Client: What chemical problem does this site on the STAS domain-containing protein from Phytohabitans houttuyneae pose for a nanobody?

Consultant: It mixes greasy and charged surfaces. Leucine, isoleucine and valine side chains lie near arginines and acidic residues, so a binder has to cover the hydrocarbon without burying a charge unpartnered. All structures and rankings here are computed, and no experiment backs them.

Client: Here are the starting sequences.

Target: MIFSHQVRKTPDAVQVLLSGEIDLAVKKELHDVLHDVVAASPTVTEVDLREVTFLDCTGIGELVGAYLDARRRGQILIVTRPQAFVREVLDLVNTLTLLTSRPAALVGGDVQTRAPSPCP

Nanobody: QVQLVESGGGLVQVGGSLRLSCVVSGSISRIYLMGWYRQAPGKRREMVADIDLIGFALYAGSVKGRFTISRDNAKKTSYLQMNNVKPEDTGVYYCRLRSYGSYWGQGTQVTVSS

Predicted complex (target, then binder):
Amino acid sequence: MIFSHQVRKTPDAVQVLLSGEIDLAVKKELHDVLHDVVAASPTVTEVDLREVTFLDCTGIGELVGAYLDARRRGQILIVTRPQAFVREVLDLVNTLTLLTSRPAALVGGDVQTRAPSPCP
Amino acid sequence: QVQLVESGGGLVQVGGSLRLSCVVSGSISRIYLMGWYRQAPGKRREMVADIDLIGFALYAGSVKGRFTISRDNAKKTSYLQMNNVKPEDTGVYYCRLRSYGSYWGQGTQVTVSS
Repeated sequence: MIFSHQVRKTPDAVQVLLSGEIDLAVKKELHDVLHDVVAASPTVTEVDLREVTFLDCTGIGELVGAYLDARRRGQILIVTRPQAFVREVLDLVNTLTLLTSRPAALVGGDVQTRAPSPCP
Repeated sequence: QVQLVESGGGLVQVGGSLRLSCVVSGSISRIYLMGWYRQAPGKRREMVADIDLIGFALYAGSVKGRFTISRDNAKKTSYLQMNNVKPEDTGVYYCRLRSYGSYWGQGTQVTVSS
């Protein structure tokens, strides 16, 4: 349940390992971590979700915002290892293929490209 | 070794069209981002357009609606379709890709004449 993060630097990427539950209570901490890493990194930013047990619209909004911040800087943010429930939530709002940088055919279902939906 | 080879540059009349191509060769597994940058004489290199692996493209405001970027992942190739070109589009156009590293082409000259 307790949200936490860990940043690791490798020659090829900066990895942000997120853990626990991501909701409104951690919005500011998540925002600051993601945008600080994107701003400081000359490499690919990998956001590893394998220890994330819950993700709501607030968290999705922060991930998409950080993705776009990276794109404006000529860089890329990728999400890796979402658990099954988190993966379904990302897919429901049409952010899974964007954030994982994988074509729809590789993540299952119909091959379709749609713009991300903002959370309500 | 990864190599980026641009082609399609040259002279084009104002209002005309030109298509740039960038072919990536060498051993590279995943190209997350392919893009085009340009540099006019006396100016800094600026982003023109880029496109991610799933086809989501971003454009500089000065080219939006006139230029279209696309990519063919099987051929490791990006394309920049330049329509309705203006004198301010003159410059050296550089292909860029982002895998875990960042790679640049040698550049191709585009000159817009009246």

Numbering runs sequentially along each chain, with no antibody scheme. How does the nanobody sit?

Consultant: In CDR2, Asp50 and Asp52 form salt bridges with Arg71 on a target helix. Tyr32 in CDR1 covers the target's Ile76 and Ile78, and CDR3 reaches its Asp12, Thr43 and Val44. Each step makes substitutions in the template, meaning the best nanobody so far.

Client: What happens with Leu53→Phe and Leu58→Met, both in CDR2?

Consultant: Predicted affinity falls sharply. Leu53 only grazes the target's Ser101, and Leu58 rests on its Arg71. The variant has no reliable pose, so there are no new contacts to explain the fall.

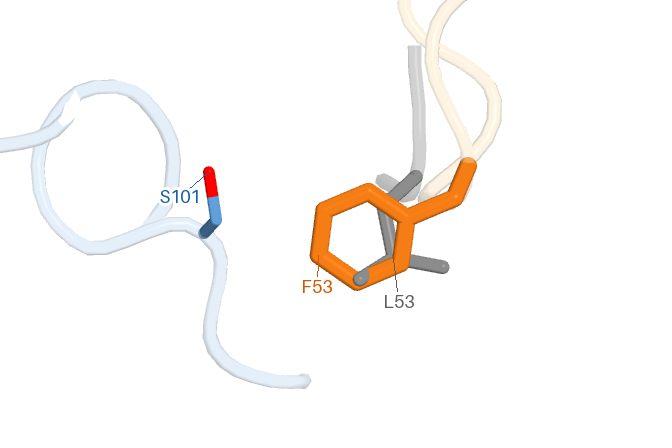
Leu53→Phe near target Ser101, with the old side chain gray, the new one orange and the target's residues blue. Each close-up shows one of several predicted models, with close polar atoms joined by dashes; only those that persist from model to model count as bonds in the text.

Client: And Leu33→Ile in CDR1 with Phe56→Leu?

Consultant: That pair ranks far lower. Leu33 lies against target Arg71, while Phe56 covers target Tyr67, Leu68 and Leu98. Both replacements stay hydrophobic, yet the model cannot place the variant confidently, and neither can be singled out.

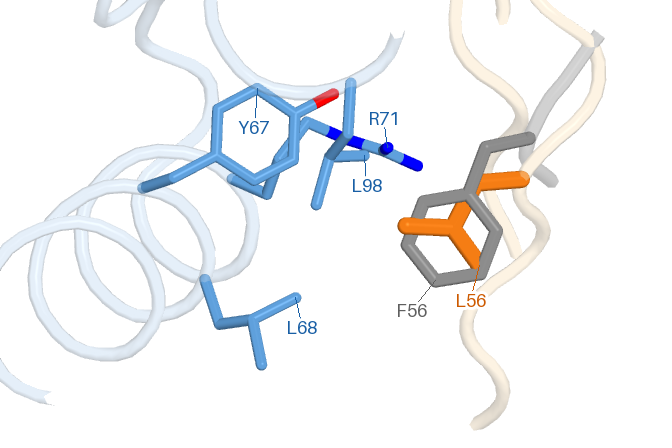
Phe56→Leu beside target Tyr67, Leu68, Arg71 and Leu98.

Client: Suppose Phe56→Leu comes with Leu58→Thr.

Consultant: The combination is predicted to be severely damaging. It shrinks two neighbouring side chains that lean on the target's Arg71 helix. With no dependable pose, lost packing is only a possible reason.

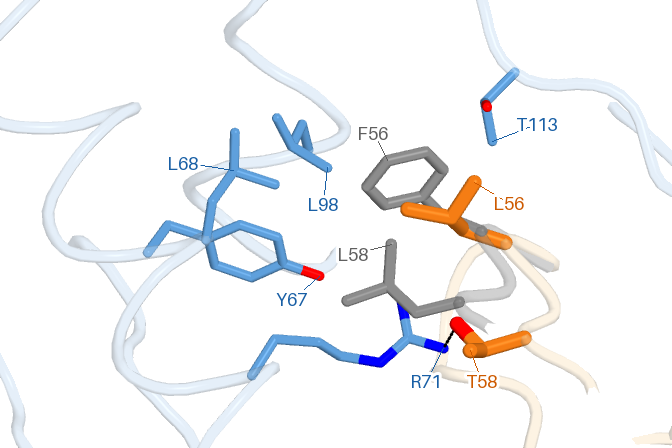
Phe56→Leu and Leu58→Thr with target Tyr67, Leu68, Arg71 and Leu98.

Client: What about Gly55→Ala in CDR2 and Ser102→Glu in CDR3?

Consultant: Predicted affinity rises, and both enter the template. Neither position touches the target consistently before or after, and the binder's Ile54 loses contact with target Ser101, so the contacts do not explain the gain. Alanine may restrain the loop, but that is conjecture.

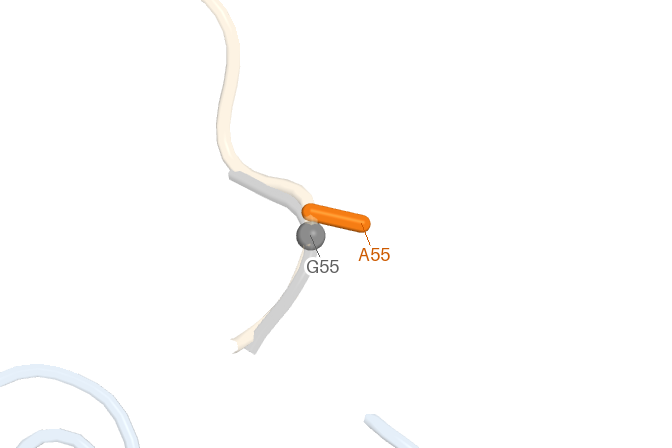
Gly55→Ala, with no target residue close enough to be drawn.

Client: How do Phe56→Leu, Leu58→Gly and, in CDR3, Arg98→Ile fare?

Consultant: They are predicted to be tolerated, ranking about level, so the template stays. Leu56 keeps the backbone hydrogen bond to target Arg71 but loses the ring's packing, and Gly58 hardly reaches that arginine. Ile98 trades a hydrogen bond to the backbone of target Pro42 for packing on its Thr43 and Gln75. Gains and losses may cancel.

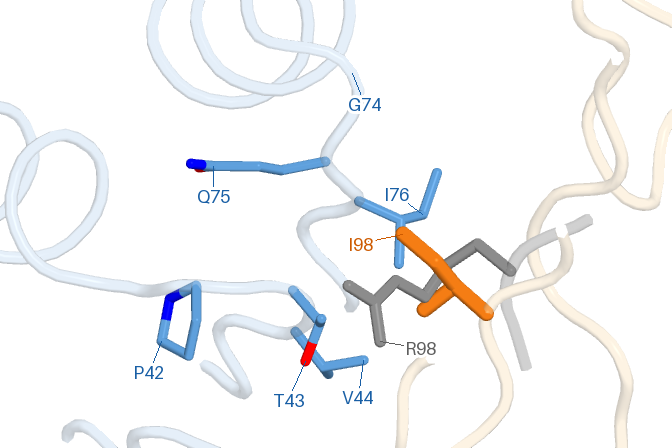
Arg98→Ile near target Pro42, Thr43 and Gln75.

Client: Take Leu33→Met with Asp50→Thr.

Consultant: Predicted affinity decreases steeply, and no credible pose emerges. In this template Leu33 touches target Arg71, Gln75 and Ile76, and Asp50 makes a salt bridge and a backbone hydrogen bond with that arginine. Neutral threonine cannot supply the charge, which plausibly contributes.

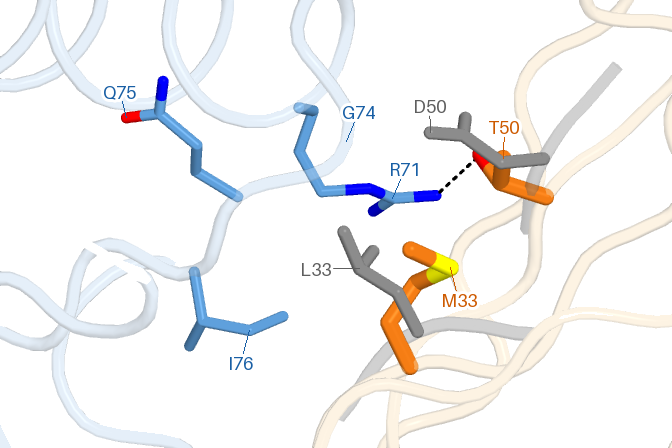
Leu33→Met and Asp50→Thr around target Arg71, Gln75 and Ile76.

Client: And Leu33→Gln with Tyr100→Asp in CDR3?

Consultant: This ranks much lower, without a trustworthy pose. Tyr100 lies across target Asp12, Ala13 and Val44 and hydrogen-bonds to its Glu46. Aspartate would face two acids there, while glutamine makes a hydrophobic contact polar. Either could hurt.

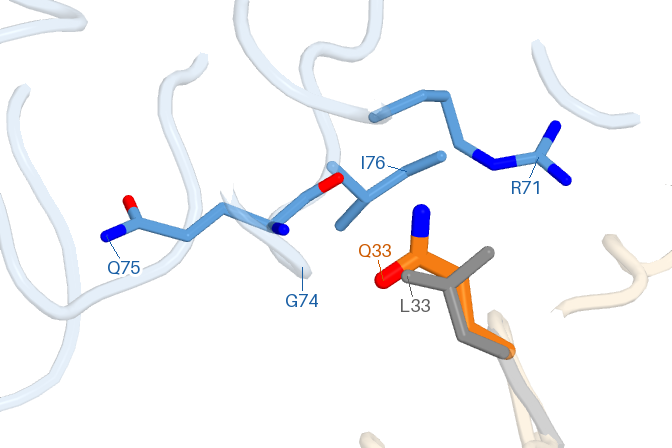
Leu33→Gln overlaid on the template's pose, near target Arg71, Gln75 and Ile76.

Client: What do Asp52→Ser, Arg96→Lys and Ser99→Arg do?

Consultant: They bring a large fall in predicted affinity and leave the placement uncertain. Asp52 bonds to target Tyr67 and Arg71, Arg96 to the backbone of target Gly74, and Ser99 just brushes target Val44. Serine lacks the charge and lysine has fewer ways to donate hydrogen bonds, so two polar anchors may suffer together.

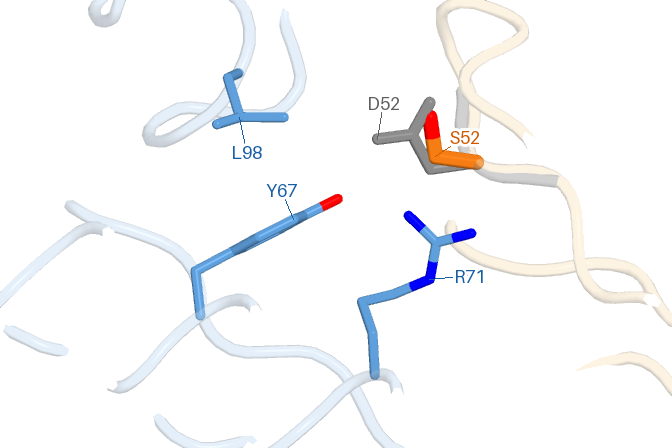
Asp52→Ser overlaid on the template's pose, by target Tyr67, Arg71 and Leu98.

Client: Consider Arg30→Gly, Ala57→Pro and Tyr100→Arg.

Consultant: The set is predicted to be very damaging, with no convincing pose. Removing Arg30 should ease repulsion from the target's Arg102. However, proline constrains CDR2 where Ala57 skims target Arg71, and the Tyr100 ring is lost. Their effects cannot be separated.

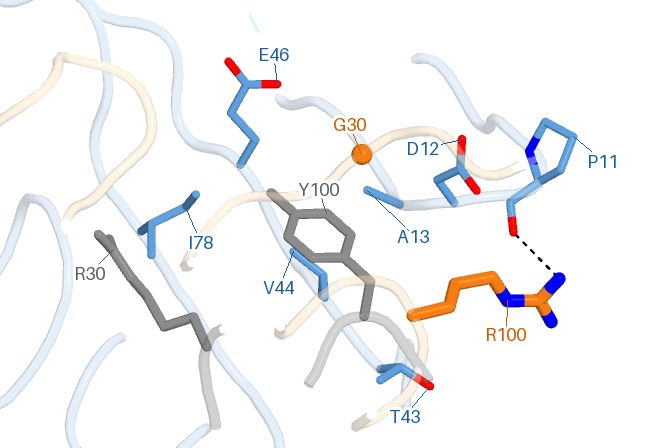
Tyr100→Arg and Arg30→Gly, with target Asp12, Ala13, Val44 and Glu46.

Client: How about Arg30→Tyr, Tyr32→Phe and Ser99→Tyr?

Consultant: These rank far below the template, and the model finds no firm placement. Phenylalanine keeps the ring that covers target Ile76, Ile78 and Ser101, dropping only its hydroxyl. The new tyrosines put rings near target Arg102 and Val44, but the old contacts reveal no clear cause.

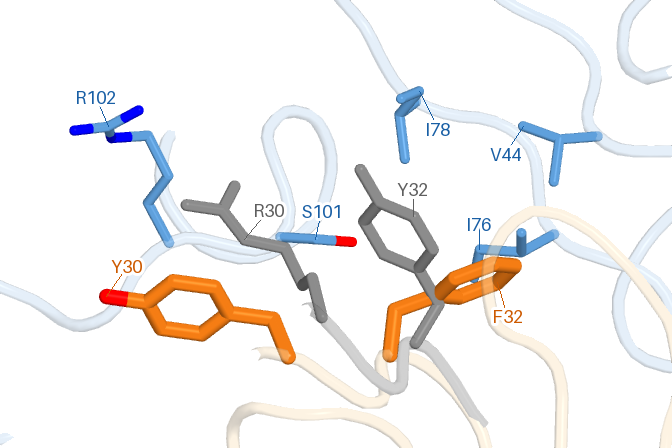
Tyr32→Phe and Arg30→Tyr overlaid on the template's pose, near target Ile76, Ile78, Ser101 and Arg102.

Client: And Tyr32→Phe with Ile54→Ser and Arg96→Tyr?

Consultant: Predicted affinity drops heavily, and the pose is unresolved. Serine would give up much of Ile54's packing on target Thr97, Leu98, Arg102 and Thr113. Tyrosine may not reproduce Arg96's bond to target Gly74, and the ring change at 32 could also matter.

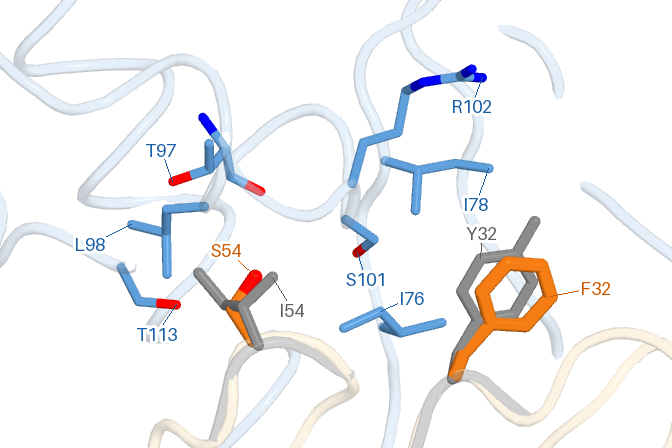
Tyr32→Phe and Ile54→Ser overlaid on the template's pose, with target Ile76, Ile78, Thr97 and Leu98.

Client: What follows from Asp52→Leu, Leu53→Thr and Phe56→Ser?

Consultant: The variant ranks much lower and cannot be docked with confidence. Leucine cannot make Asp52's bonds to target Tyr67 and Arg71, while two greasy side chains become small and polar. That probably mismatches both the charged and the hydrophobic parts of the site.

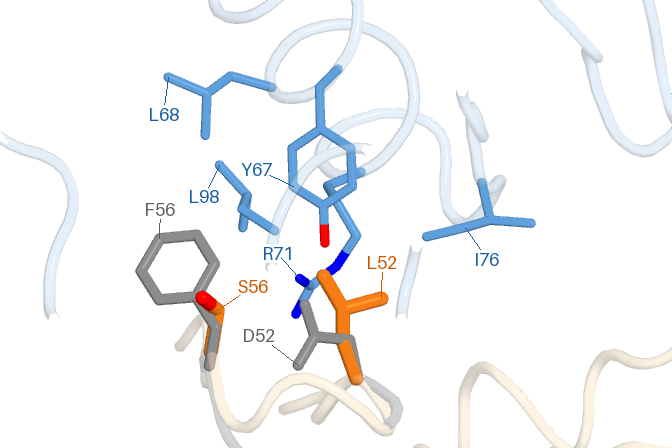
Phe56→Ser and Asp52→Leu overlaid on the template's pose, beside target Tyr67, Leu68 and Arg71.

Client: Try Leu33→Ala and Ile54→Val.

Consultant: A large decrease in predicted affinity follows. Both remove carbon, one beside target Arg71 and Ile76, the other beside target Leu98. Looser packing is a reasonable inference, though there is no reliable pose to confirm it.

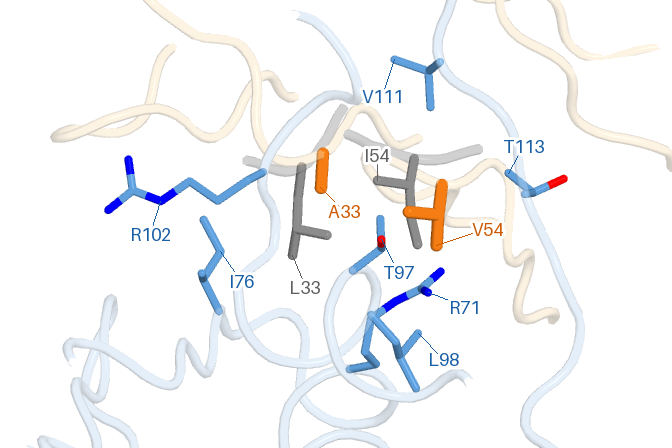
Ile54→Val and Leu33→Ala with target Arg71, Ile76, Thr97 and Leu98.

Client: And Leu33→Val, Asp50→Thr and Leu58→Ser?

Consultant: Together they are predicted to be highly damaging, with no settled pose. All three original residues contact target Arg71. An arginine offers a hydrocarbon stem as well as a charged tip, and these substitutions would take support from both.

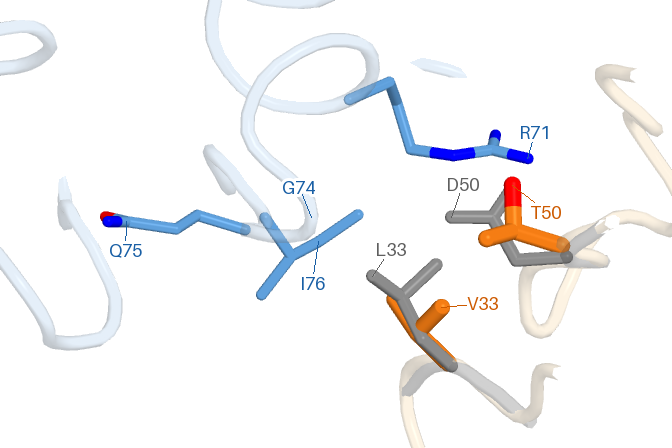
Leu33→Val and Asp50→Thr overlaid on the template's pose, around target Arg71, Gln75 and Ile76.

Client: What about Arg96→Leu with Tyr100→Lys?

Consultant: Predicted affinity falls a long way, leaving the pose in doubt. Leucine's side chain cannot hydrogen-bond to target Gly74. Lysine might suit the target's Asp12 and Glu46, but it offers no flat face for Val44, so charge matching does not appear to rescue the pair.

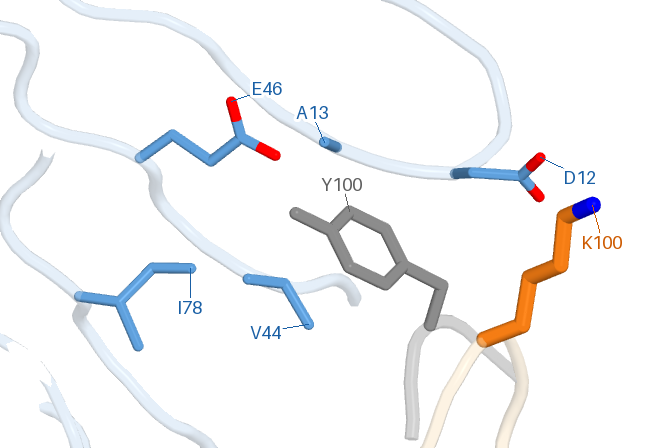
Tyr100→Lys overlaid on the template's pose, near target Asp12, Val44 and Glu46.

Client: Suppose we take Phe56→Leu and Arg98→Ile.

Consultant: That is predicted to be advantageous, and it becomes the template. Leu56 again holds the backbone bond to target Arg71 without the ring's packing, and Ile98 leaves target Pro42 to settle on Thr43 and Gln75. The binder's Asp52 also gains packing on the arginine, though Leu33 and Tyr100 lose some contacts. The earlier step that ranked level differs only in having Gly58, so leucine there seems to help, probably by covering target Arg71.

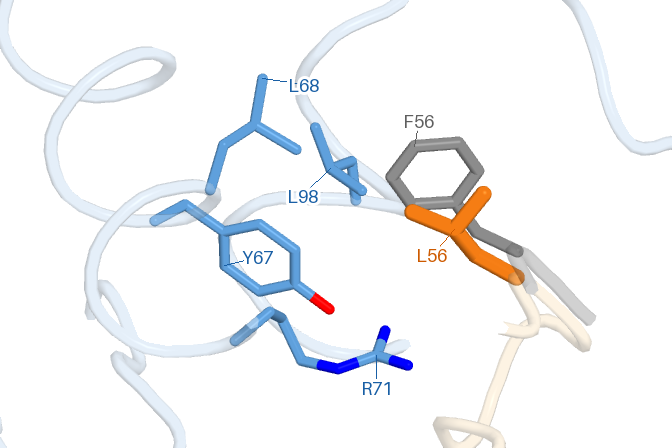
Phe56→Leu against target Tyr67, Leu68, Arg71 and Leu98.

Client: And Tyr32→Leu with Leu53→Phe and Leu58→Met?

Consultant: Predicted affinity increases, and all three are carried forward. Leu32 keeps only target Ile76, while Phe53 moves from target Ser101 onto the hydrophobic patch of Ile76, Ile78, Leu98 and Leu99. Met58 spans target Arg71 and Arg72. The binder's Ile54 and Leu56 gain contact with target Tyr67, and its Arg30 no longer sits by target Arg102.

The same substitutions at 53 and 58 rank far lower in the first step, with Tyr32 present. Shrinking that residue may make room for the new ring, although the templates differ elsewhere too.

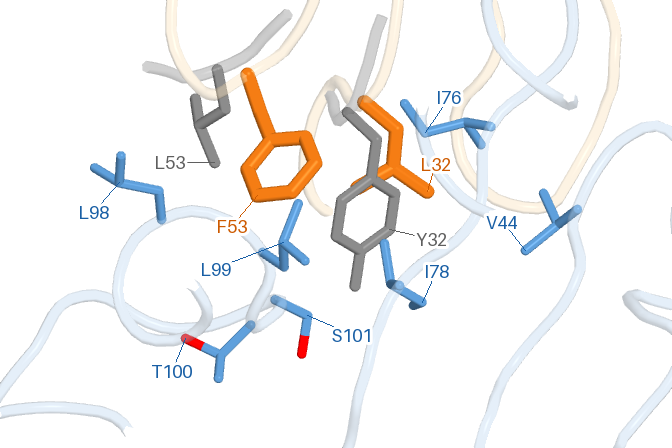
Leu53→Phe and Tyr32→Leu at target Ile76, Ile78, Leu98 and Leu99.

Client: How do Ile51→Leu, Tyr100→Trp and Glu102→Tyr compare?

Consultant: They rank far lower. Position 51 only skims target Arg71 either way. Trp100 keeps target Val44 but swaps Asp12 and Ile78 for Ala13 and Glu46, and Tyr102 presses on target Thr43, which glutamate scarcely touched. The nanobody shifts, separating Leu33 from target Arg71 and breaking a hydrogen bond from Arg96 to target Gln75. The extra bulk may be displacing it.

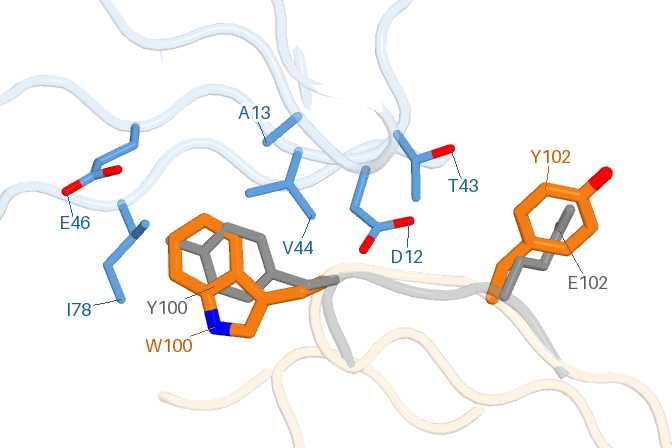
Tyr100→Trp and Glu102→Tyr near target Asp12, Thr43, Val44 and Glu46, with the old binder laid onto the new pose.

Client: And Leu56→Phe with Met58→Gly?

Consultant: Predicted affinity decreases greatly, so the template stays. Phe56 keeps the backbone bond and packs on target Leu68 and Arg71 instead of Tyr67. Gly58 gives up methionine's cover of both target arginines, and Arg96 loses target Gln75. This fits the earlier cost of glycine at 58, though phenylalanine may contribute.

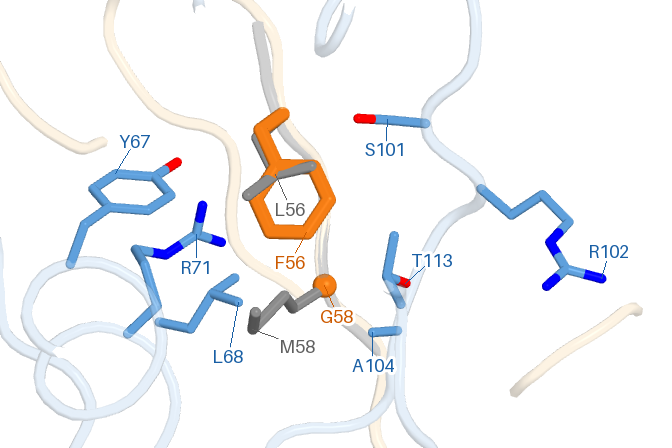
Leu56→Phe and Met58→Gly near target Tyr67, Leu68 and Arg71, with the old binder laid onto the new pose.

Client: Which design comes out best overall?

Consultant: The one combining Tyr32→Leu, Leu53→Phe, Gly55→Ala, Phe56→Leu, Leu58→Met, Arg98→Ile and Ser102→Glu. It ranks far above the start, and its predicted interface is moderately confident.

Final nanobody: QVQLVESGGGLVQVGGSLRLSCVVSGSISRILLMGWYRQAPGKRREMVADIDFIALAMYAGSVKGRFTISRDNAKKTSYLQMNNVKPEDTGVYYCRLISYGEYWGQGTQVTVSS

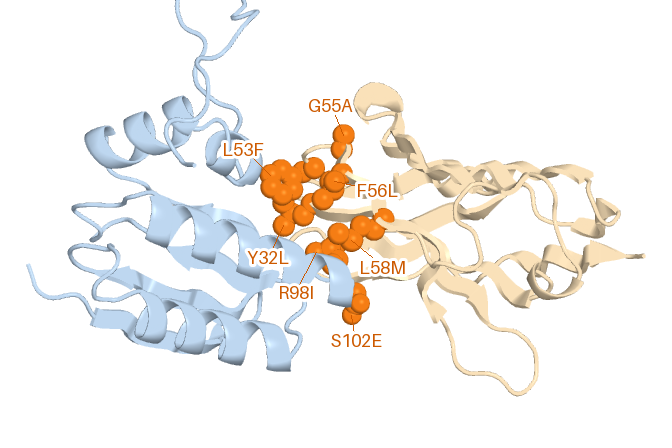
The whole final complex, with the target pale blue, the binder pale orange and the side chains that differ from the start as orange spheres.

Client: So what does this target want from a binder?

Consultant: The predictions favor surrounding the target's Arg71, with Asp50 and Asp52 for its charge, Leu33 and a long hydrophobic residue at 58 for packing, and a backbone hydrogen bond from position 56. They favor Phe53 on the target's Ile76, Ile78, Leu98 and Leu99, accompanied by the smaller Leu32, with Ile54 and Leu56 against its Tyr67. In CDR3 they favor Arg96 for target Gly74 and Gln75, Ile98 on target Thr43, and Tyr100 over target Val44.

They disfavor variants that neutralize either aspartate, replace Leu33 or Arg96, shrink Ile54, strip the side chain from 58, or put a charge or a larger ring at 100. Because the substitutions come in groups, most of these preferences describe combinations and are less certain for any single residue.